Target, a YlxR domain-containing protein: MSKAKRKRSGVKHVPMRTCIGTRTQHPKRDMIRLIRTDDGHIVIDLTGKRSGSRGAYLSKSRAAAEQAIKYKRLEAEFGQPVLKEDEEAILAFFSQFD

Starting nanobody (both chains are numbered sequentially): EVQLVESGGGLVQPGGSLRLSCAASGFDFNLSVLSWVRQAPGKGLEWIGRITFDGSTDYNPSLKSLVTISRDNSKNTLYLQMNSLRAEDTATYYCARDLYYSLYVIPGNLGDLDYWGQGTTVTVSS

Backbone model:
């Protein structure tokens, strides 16, 4: 029984994701992942270890977080209202990226 | 690879003070949230507190007057200052990395810690 091989090229594959705040594409490793916890909070995933969970990505800039909040893109992405305390935590985290 | 290495434990007299260190490597320390946890002999794990990327702290209310957590991002090092030590503070002290950041804190929810150091032992005895 043969296994399908992954792409066999000399070009390294760099996973890309769209920032939901700016709608621009960046390498996944250069972005901050947000996830929904079981109790309905939207939190910053510091380690990336929550595989299989639905996540949203923001580029490392304060503006990305501000735009995502301003245009309600977190609510759209996660399908739920976002608590004010979670918005505060997101803005606090992203304020370090001026 | 992620590494957390605690140091600074030892024997201390009641009423004494001790500062523990946790040297970190293998991850972006500047974006991290880190916790201290202890385990007294024959007892369960007790969360002491956490420090966020910007230096903000949250403490277990029962320990708040006894401890101070700080960090030095230039040295990738986390600290635990303990004062007025008593025999019940005898324990192995661990530093650990938090999985995620939020403004809410649930004391005792240790399932959100993904990497633990090997611990450093503090013995408070006359």
């Amino acid at each position: 029984m043969s296994k399908a091989k992954r792409k066999r090229s000399g070009v390294k594959h760099v996973p890309m994701r769209t920032c939901i705040g700016t709608r621009t594409q960046h390498p996944k490793r250069d972005m901050i992942r947000l996830i929904r916890t079981d109790d309905g909070h939207i939190v910053i995933d510091l380690t990336g270890k929550r595989s299989g969970s639905r996540g949203a990505y923001l580029s490392k800039s304060r503006a990305a977080a501000e735009q995502a909040i301003k245009y309600k893109r977190l609510e759209a992405e996660f399908g739920q209202p976002v608590l004010k305390e979670d918005e505060e935590a997101i803005l606090a985290f992203f304020s370090q990226f001026d | 690879e992620v590494q957390l290495v605690e140091s600074g434990g030892g024997l201390v007299q009641p009423g004494g003070s001790l500062r523990l260190s946790c040297a970190a490597s293998g991850f972006d320390f500047n974006l991290s949230v880190l916790s201290w946890v202890r385990q007294a002999p024959g007892k369960g794990l007790e969360w002491i507190g956490r420090i966020t990327f910007d230096g903000s702290t949250d403490y277990n209310p029962s320990l708040k007057s006894l401890v101070t957590i700080s960090r030095d991002n230039s040295k990738n090092t986390l600290y635990l200052q303990m004062n007025s030590l008593r025999a019940e503070d005898t324990a192995t002290y661990y530093c650990a990395r938090d999985l995620y950041y939020s403004l809410y804190v649930i004391p005792g929810n240790l399932g959100d810690l993904d990497y633990w150091g090997q611990g450093t032992t503090v013995t408070v005895s006359s």

All structures and binding effects here are computational predictions, and none has been measured experimentally.

## Candidate 1

The nanobody takes tyrosine in place of Phe53 in CDR2 and glutamine in place of Leu99 in CDR3. Predicted binding is reduced, so the starting design remains the running best.

Phe53 rests on the target's helical Ala92 and Phe93, while Leu99 lies against target Thr47 and Lys49 and makes backbone hydrogen bonds to Leu46 and Thr47. The candidate has no reliable pose. Added polarity may weaken packing at either site.

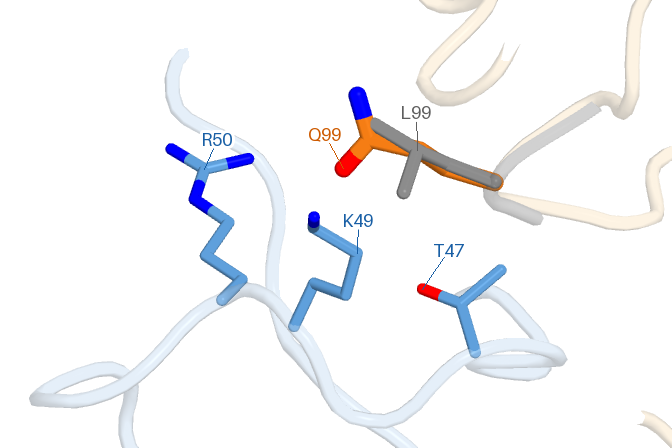
Glutamine (orange) in place of Leu99 (gray), with target Thr47, Lys49 and Arg50 in blue. Dashes in these pictures mark polar contacts in a single prediction; some don't hold up in repeat predictions, and the text doesn't count them.

## Candidate 2

With glycine in place of Arg97 and histidine in place of Tyr104, both in CDR3, computed binding goes down sharply.

Arg97 touches target Thr47 and sits near the like-charged Lys49, and Tyr104 meets target His41. The new contacts cannot be established. Any relief of charge repulsion is perhaps outweighed by lost packing or a floppier loop.

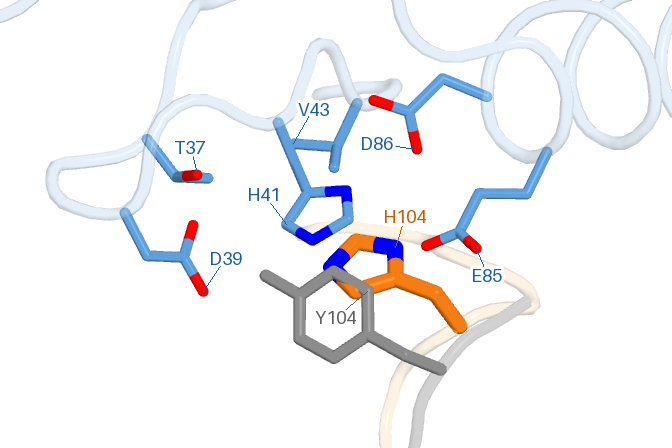
Histidine in place of Tyr104, near target Asp39, His41 and Val43.

## Candidate 3

CDR3 receives threonine in place of Tyr101 and threonine in place of Tyr115. Predicted affinity is much lower.

Tyr101 nestles among target Ile44, Leu46, Ala89 and Phe93, and its backbone hydrogen-bonds to that of Ile44. Tyr115 has no lasting contact. Removing the ring from this hydrophobic patch therefore seems the likelier cause, although the candidate cannot be placed with confidence.

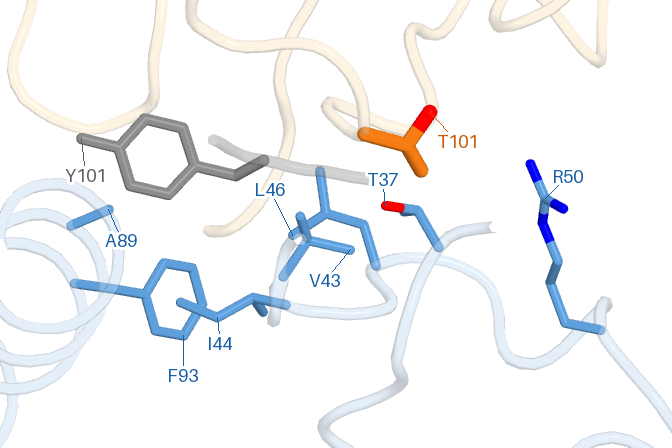
Threonine in place of Tyr101, laid onto the earlier pose beside target Ile44, Leu46, Ala89 and Phe93.

## Candidate 4

This candidate has leucine in place of Arg97 and valine in place of Leu103 in CDR3, and its predicted binding is greatly reduced.

Leu103 leans on the target helix at Glu88 and Ala89, which the shorter valine may struggle to reach. Removing the binder's charge near target Lys49 again brings no evident benefit. With the pose uncertain, either mutation could be responsible.

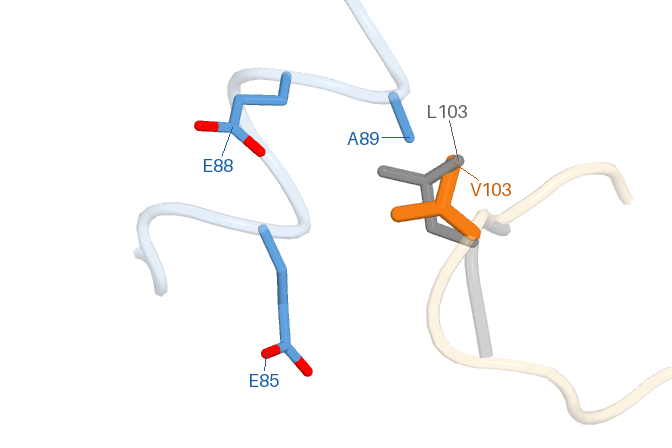
Valine in place of Leu103, with target Glu85, Glu88 and Ala89.

## Candidate 5

The mutations are glutamate in place of Tyr101 and asparagine in place of Tyr104. Computed binding goes down steeply.

No dependable complex emerges. In the old pose, glutamate would bring a charge to the hydrophobic surface around target Ile44 and Leu46, where shedding its water is probably costly. Asparagine also offers no ring to target His41.

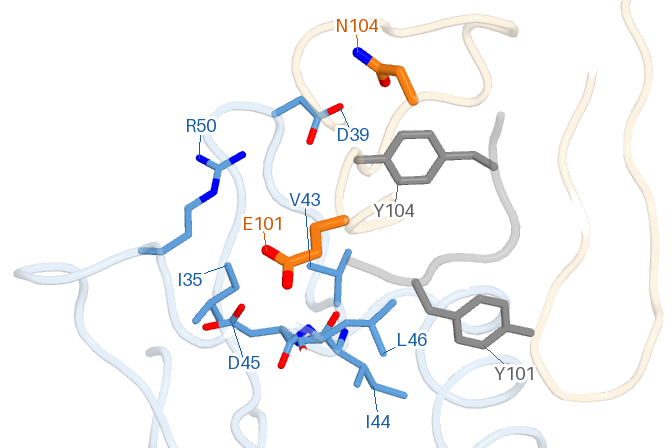
Glutamate in place of Tyr101 and asparagine in place of Tyr104, overlaid on the earlier pose with target Asp39, Ile44 and Leu46.

## Candidate 6

Methionine in place of Leu103, together with tryptophan in place of Tyr115, gives lower predicted affinity.

Methionine is hydrophobic but more flexible than leucine, and may settle less well against target Glu88 and Ala89. Tyr115 has no steady contact to lose, and the candidate's placement is too uncertain to show what tryptophan does.

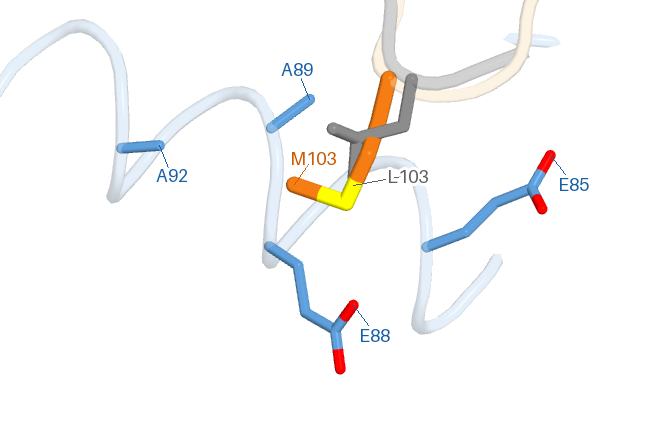
Methionine in place of Leu103, superimposed on the earlier pose near target Glu88, Ala89 and Ala92.

## Candidate 7

CDR3 now carries glycine in place of Ser102 and arginine in place of Tyr115. Predicted binding is reduced.

Ser102 sits against Val43 on a target strand. Glycine removes that side chain and could loosen the backbone next to the binder's Tyr101. Without a trustworthy pose, the effect of the added arginine is unknown.

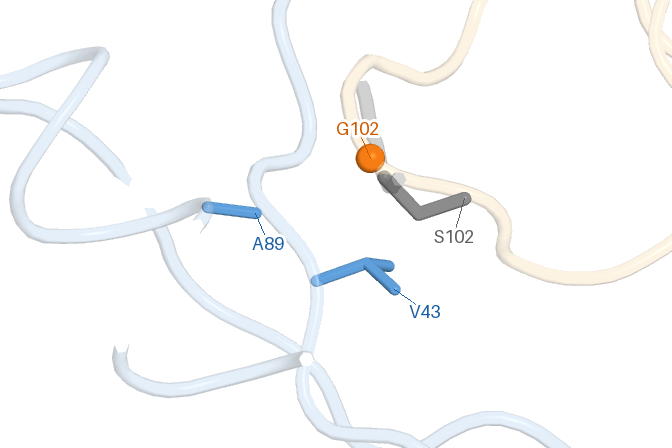
Glycine in place of Ser102, with target Val43 and Ala89.

## Candidate 8

CDR3 takes threonine in place of Tyr100 and glutamine in place of Tyr115. Predicted binding is improved, and this becomes the running best, with both mutations carried forward.

Tyr100 packs against target Val43, whereas threonine reaches both Val43 and Ile44. A compact, beta-branched residue favors an extended backbone and may fit more closely along this strand. Gln115 grazes target Lys49, where tyrosine made no steady contact, so it may contribute too.

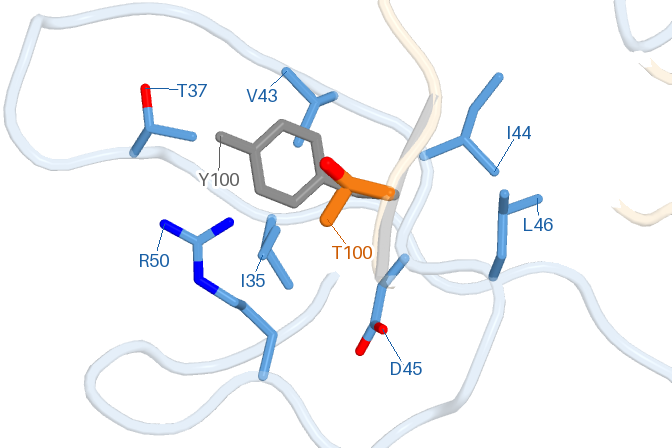
Threonine in place of Tyr100, beside target Val43, Ile44 and Asp45.

## Candidate 9

With glutamate in place of Asp98 and isoleucine in place of Leu103, both in CDR3, predicted affinity is lower than for the running best.

Either acidic residue only brushes target Leu46 and Thr47. Isoleucine keeps leucine's contacts with target Glu88 and Ala89 and adds Glu85. These contacts do not explain the decline.

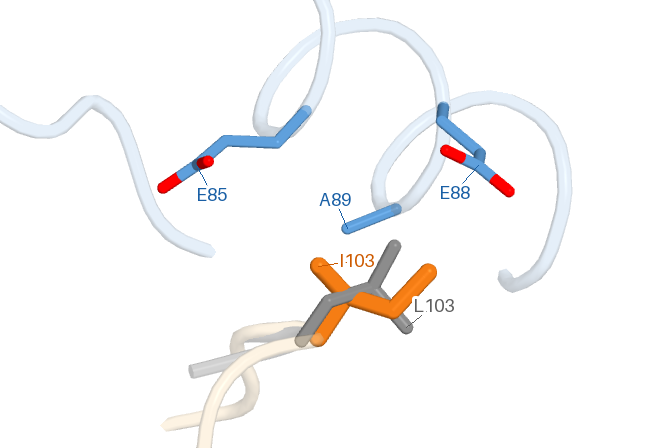
Isoleucine in place of Leu103, facing target Glu85, Glu88 and Ala89.

## Candidate 10

Isoleucine in place of Tyr101 is paired with phenylalanine in place of Leu103. Computed binding goes down by a wide margin.

Both replacements are hydrophobic, yet the complex has no convincing arrangement. Isoleucine may fail to span the gap from target Ile44 to Phe93 as a ring does, while phenylalanine may crowd the target helix at Glu88 and Ala89.

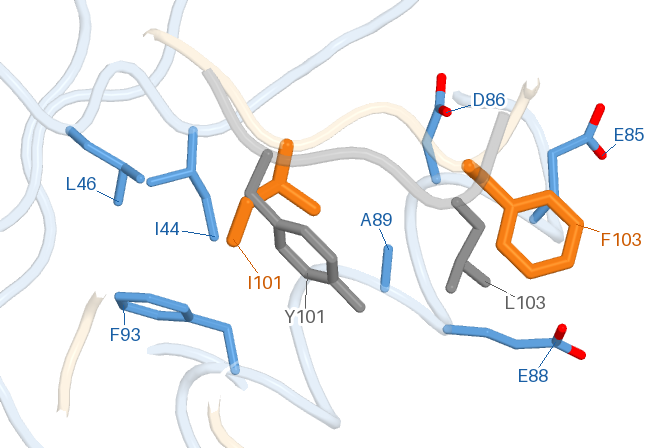
Isoleucine in place of Tyr101 and phenylalanine in place of Leu103, with target Ile44, Glu88, Ala89 and Phe93.

## Candidate 11

The binder gets glutamine in place of Phe53 and histidine in place of Leu103, and predicted binding is strongly reduced.

The original residues cover one target helix, Phe53 at Ala92 and Phe93, and Leu103 at Glu88 and Ala89. The new contacts are unresolved, but more polar side chains plausibly make poorer partners for the helix's methyl groups and aromatic ring.

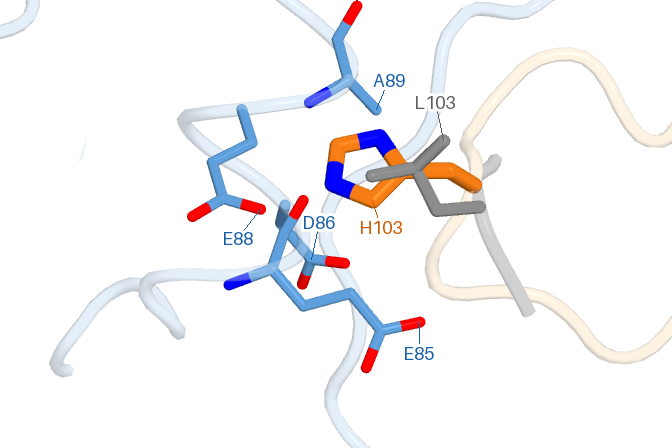
Histidine in place of Leu103, laid onto the earlier pose near target Glu85, Glu88 and Ala89.

## Candidate 12

Aspartate in place of Leu31 in CDR1 accompanies arginine in place of Tyr104. Predicted affinity is far lower.

Leu31 tucks against target Phe93, Gln96 and Phe97, a largely aromatic surface that probably disfavors a carboxylate. Arginine may also be a poor substitute for the ring against target His41. There is no credible pose to separate these effects.

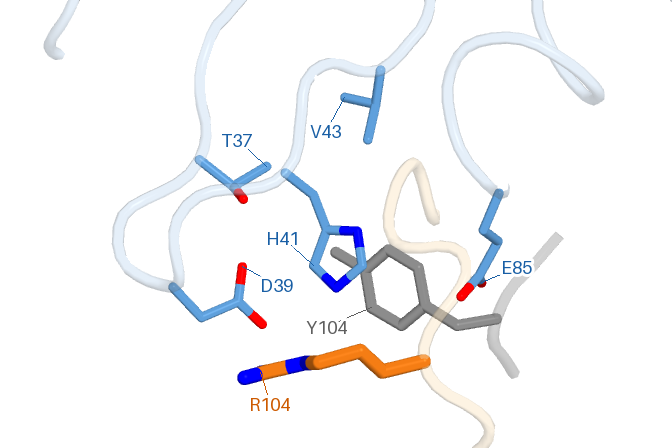
Arginine in place of Tyr104, overlaid on the earlier pose with target Asp39, His41 and Glu85.

## Candidate 13

Given asparagine in place of Leu31 and serine in place of Phe53, computed binding goes down markedly.

Both original side chains touch target Phe93. Small polar replacements would strip much of its hydrophobic cover, which may be why the nanobody finds no well-defined position.

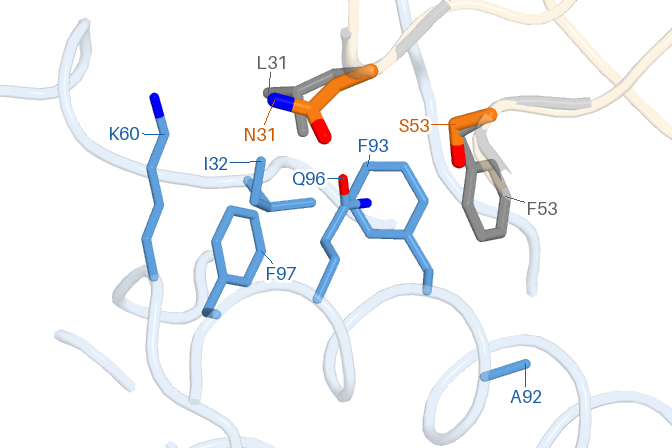
Asparagine in place of Leu31 and serine in place of Phe53, superimposed on the earlier pose with target Ala92, Phe93, Gln96 and Phe97.

## Candidate 14

This candidate puts tyrosine in place of Thr100 and alanine in place of Leu103. Predicted binding is reduced.

Tyrosine keeps target Val43, trades Ile44 for Ile35 and hydrogen-bonds to Arg50. Alanine touches target Glu85 but gives up Glu88 and Ala89. The new hydrogen bond apparently does not make up for the packing lost along the strand and helix.

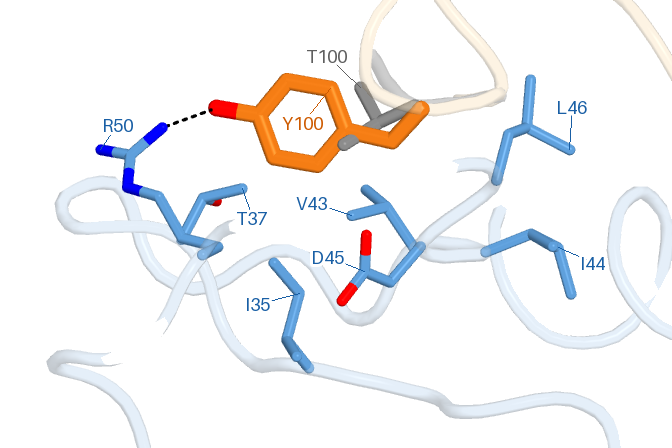
Tyrosine in place of Thr100, among target Ile35, Val43, Ile44 and Arg50.

## Candidate 15

The mutations are alanine in place of Leu99 and phenylalanine in place of Tyr101. Computed binding goes up substantially, and both are kept in the new running best.

In the preceding running best, Leu99 presses on target Thr47 and makes its backbone hydrogen bond to Leu46. Alanine gives up that packing but bonds to the backbones of both, perhaps because a small side chain lets the chains draw closer. Phe101 retains tyrosine's hydrophobic contacts and backbone bond to target Ile44, and may avoid the cost of burying a hydroxyl.

Elsewhere, binder Asp114 loses its salt bridge to target Lys49 and gains packing and a hydrogen bond with Thr47. Neither mutation can be credited alone.

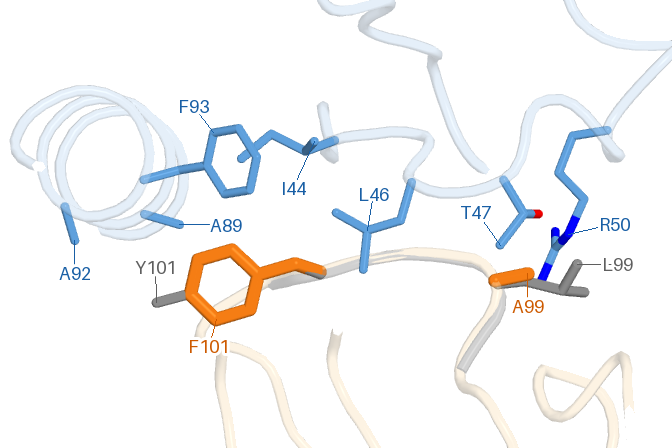
Alanine in place of Leu99 and phenylalanine in place of Tyr101, with target Ile44, Leu46, Thr47 and Phe93.

## Candidate 16

With tyrosine in place of Ala99 and methionine in place of Leu103, predicted affinity is much lower.

Tyrosine spreads across target Thr47, Lys49 and Arg50 but loses the backbone bond to Thr47. Binder Asp114 also exchanges its Thr47 hydrogen bond for the Lys49 salt bridge. Methionine keeps leucine's contacts, so bulk at binder position 99 is the more visible explanation, though methionine may cost something too.

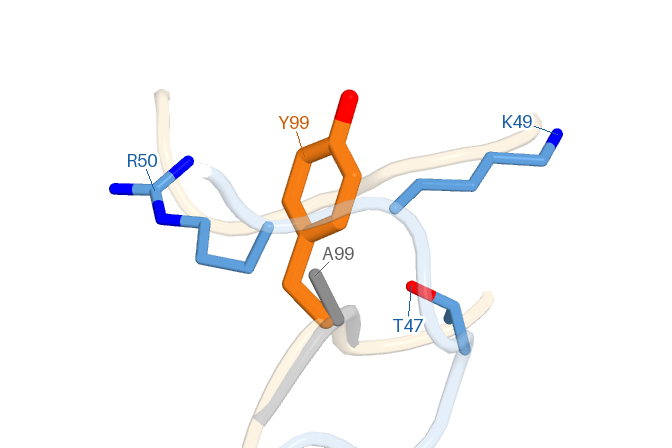
Tyrosine in place of Ala99, alongside target Thr47, Lys49 and Arg50.

## Candidate 17

The nanobody takes methionine in place of Phe53 and tryptophan in place of Thr100. Predicted binding is greatly reduced, and the running best stands.

The bound arrangement is uncertain. Methionine lacks the flat ring that meets target Ala92 and Phe93, and tryptophan may be too large for threonine's spot beside target Val43.

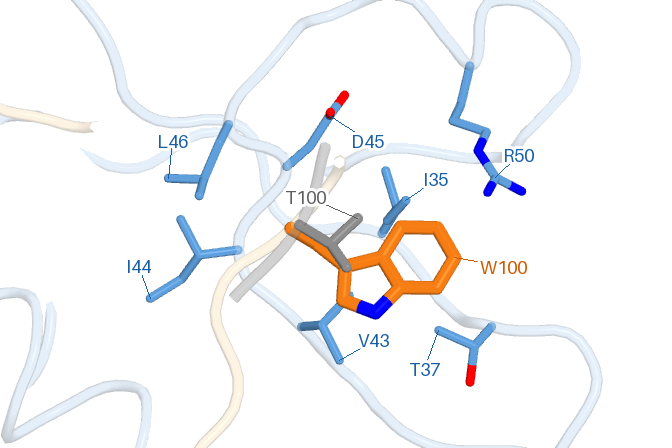
Tryptophan in place of Thr100, near target Ile35, Val43 and Arg50.

## The best design and what the target favors

Candidate 15 is the overall best, with a confidently modelled interface and far higher predicted affinity than the start. It carries alanine in place of Leu99, threonine in place of Tyr100, phenylalanine in place of Tyr101 and glutamine in place of Tyr115.

Its sequence: EVQLVESGGGLVQPGGSLRLSCAASGFDFNLSVLSWVRQAPGKGLEWIGRITFDGSTDYNPSLKSLVTISRDNSKNTLYLQMNSLRAEDTATYYCARDATFSLYVIPGNLGDLDQWGQGTTVTVSS

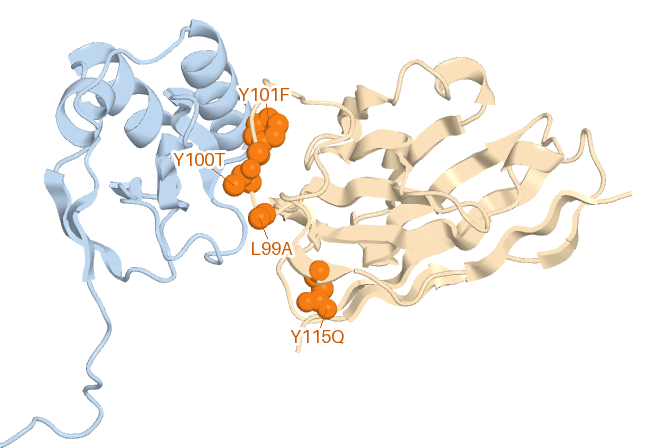
The final complex, with the target pale blue, the binder pale orange and side chains that differ from the start as orange spheres.

Because the mutations come in pairs, preferences at single positions are inferences. The predictions favor a CDR3 that hydrogen-bonds backbone to backbone with target Ile44, Leu46 and Thr47. That calls for a small residue at binder position 99, a compact one at 100, and an aromatic ring at 101, preferably phenylalanine, against target Ile44, Leu46, Ala89 and Phe93.

Around this core, they favor hydrophobic Leu31 and Phe53 over target Phe93, Leu103 on target Glu88 and Ala89, Ser102 beside target Val43, and Tyr104 against target His41. At the polar edge, binder Arg97 and Asp114 meet target Thr47, and binder Asp112 forms a salt bridge with target Arg50.

The predictions argue against bulky side chains at binder positions 99 and 100, and against charged or small polar ones at 31, 53 and 101. No candidate that replaces Arg97, Leu103 or Tyr104 fares better. Extra side-chain contacts appear to be worth less than close backbone pairing and a well-covered hydrophobic patch.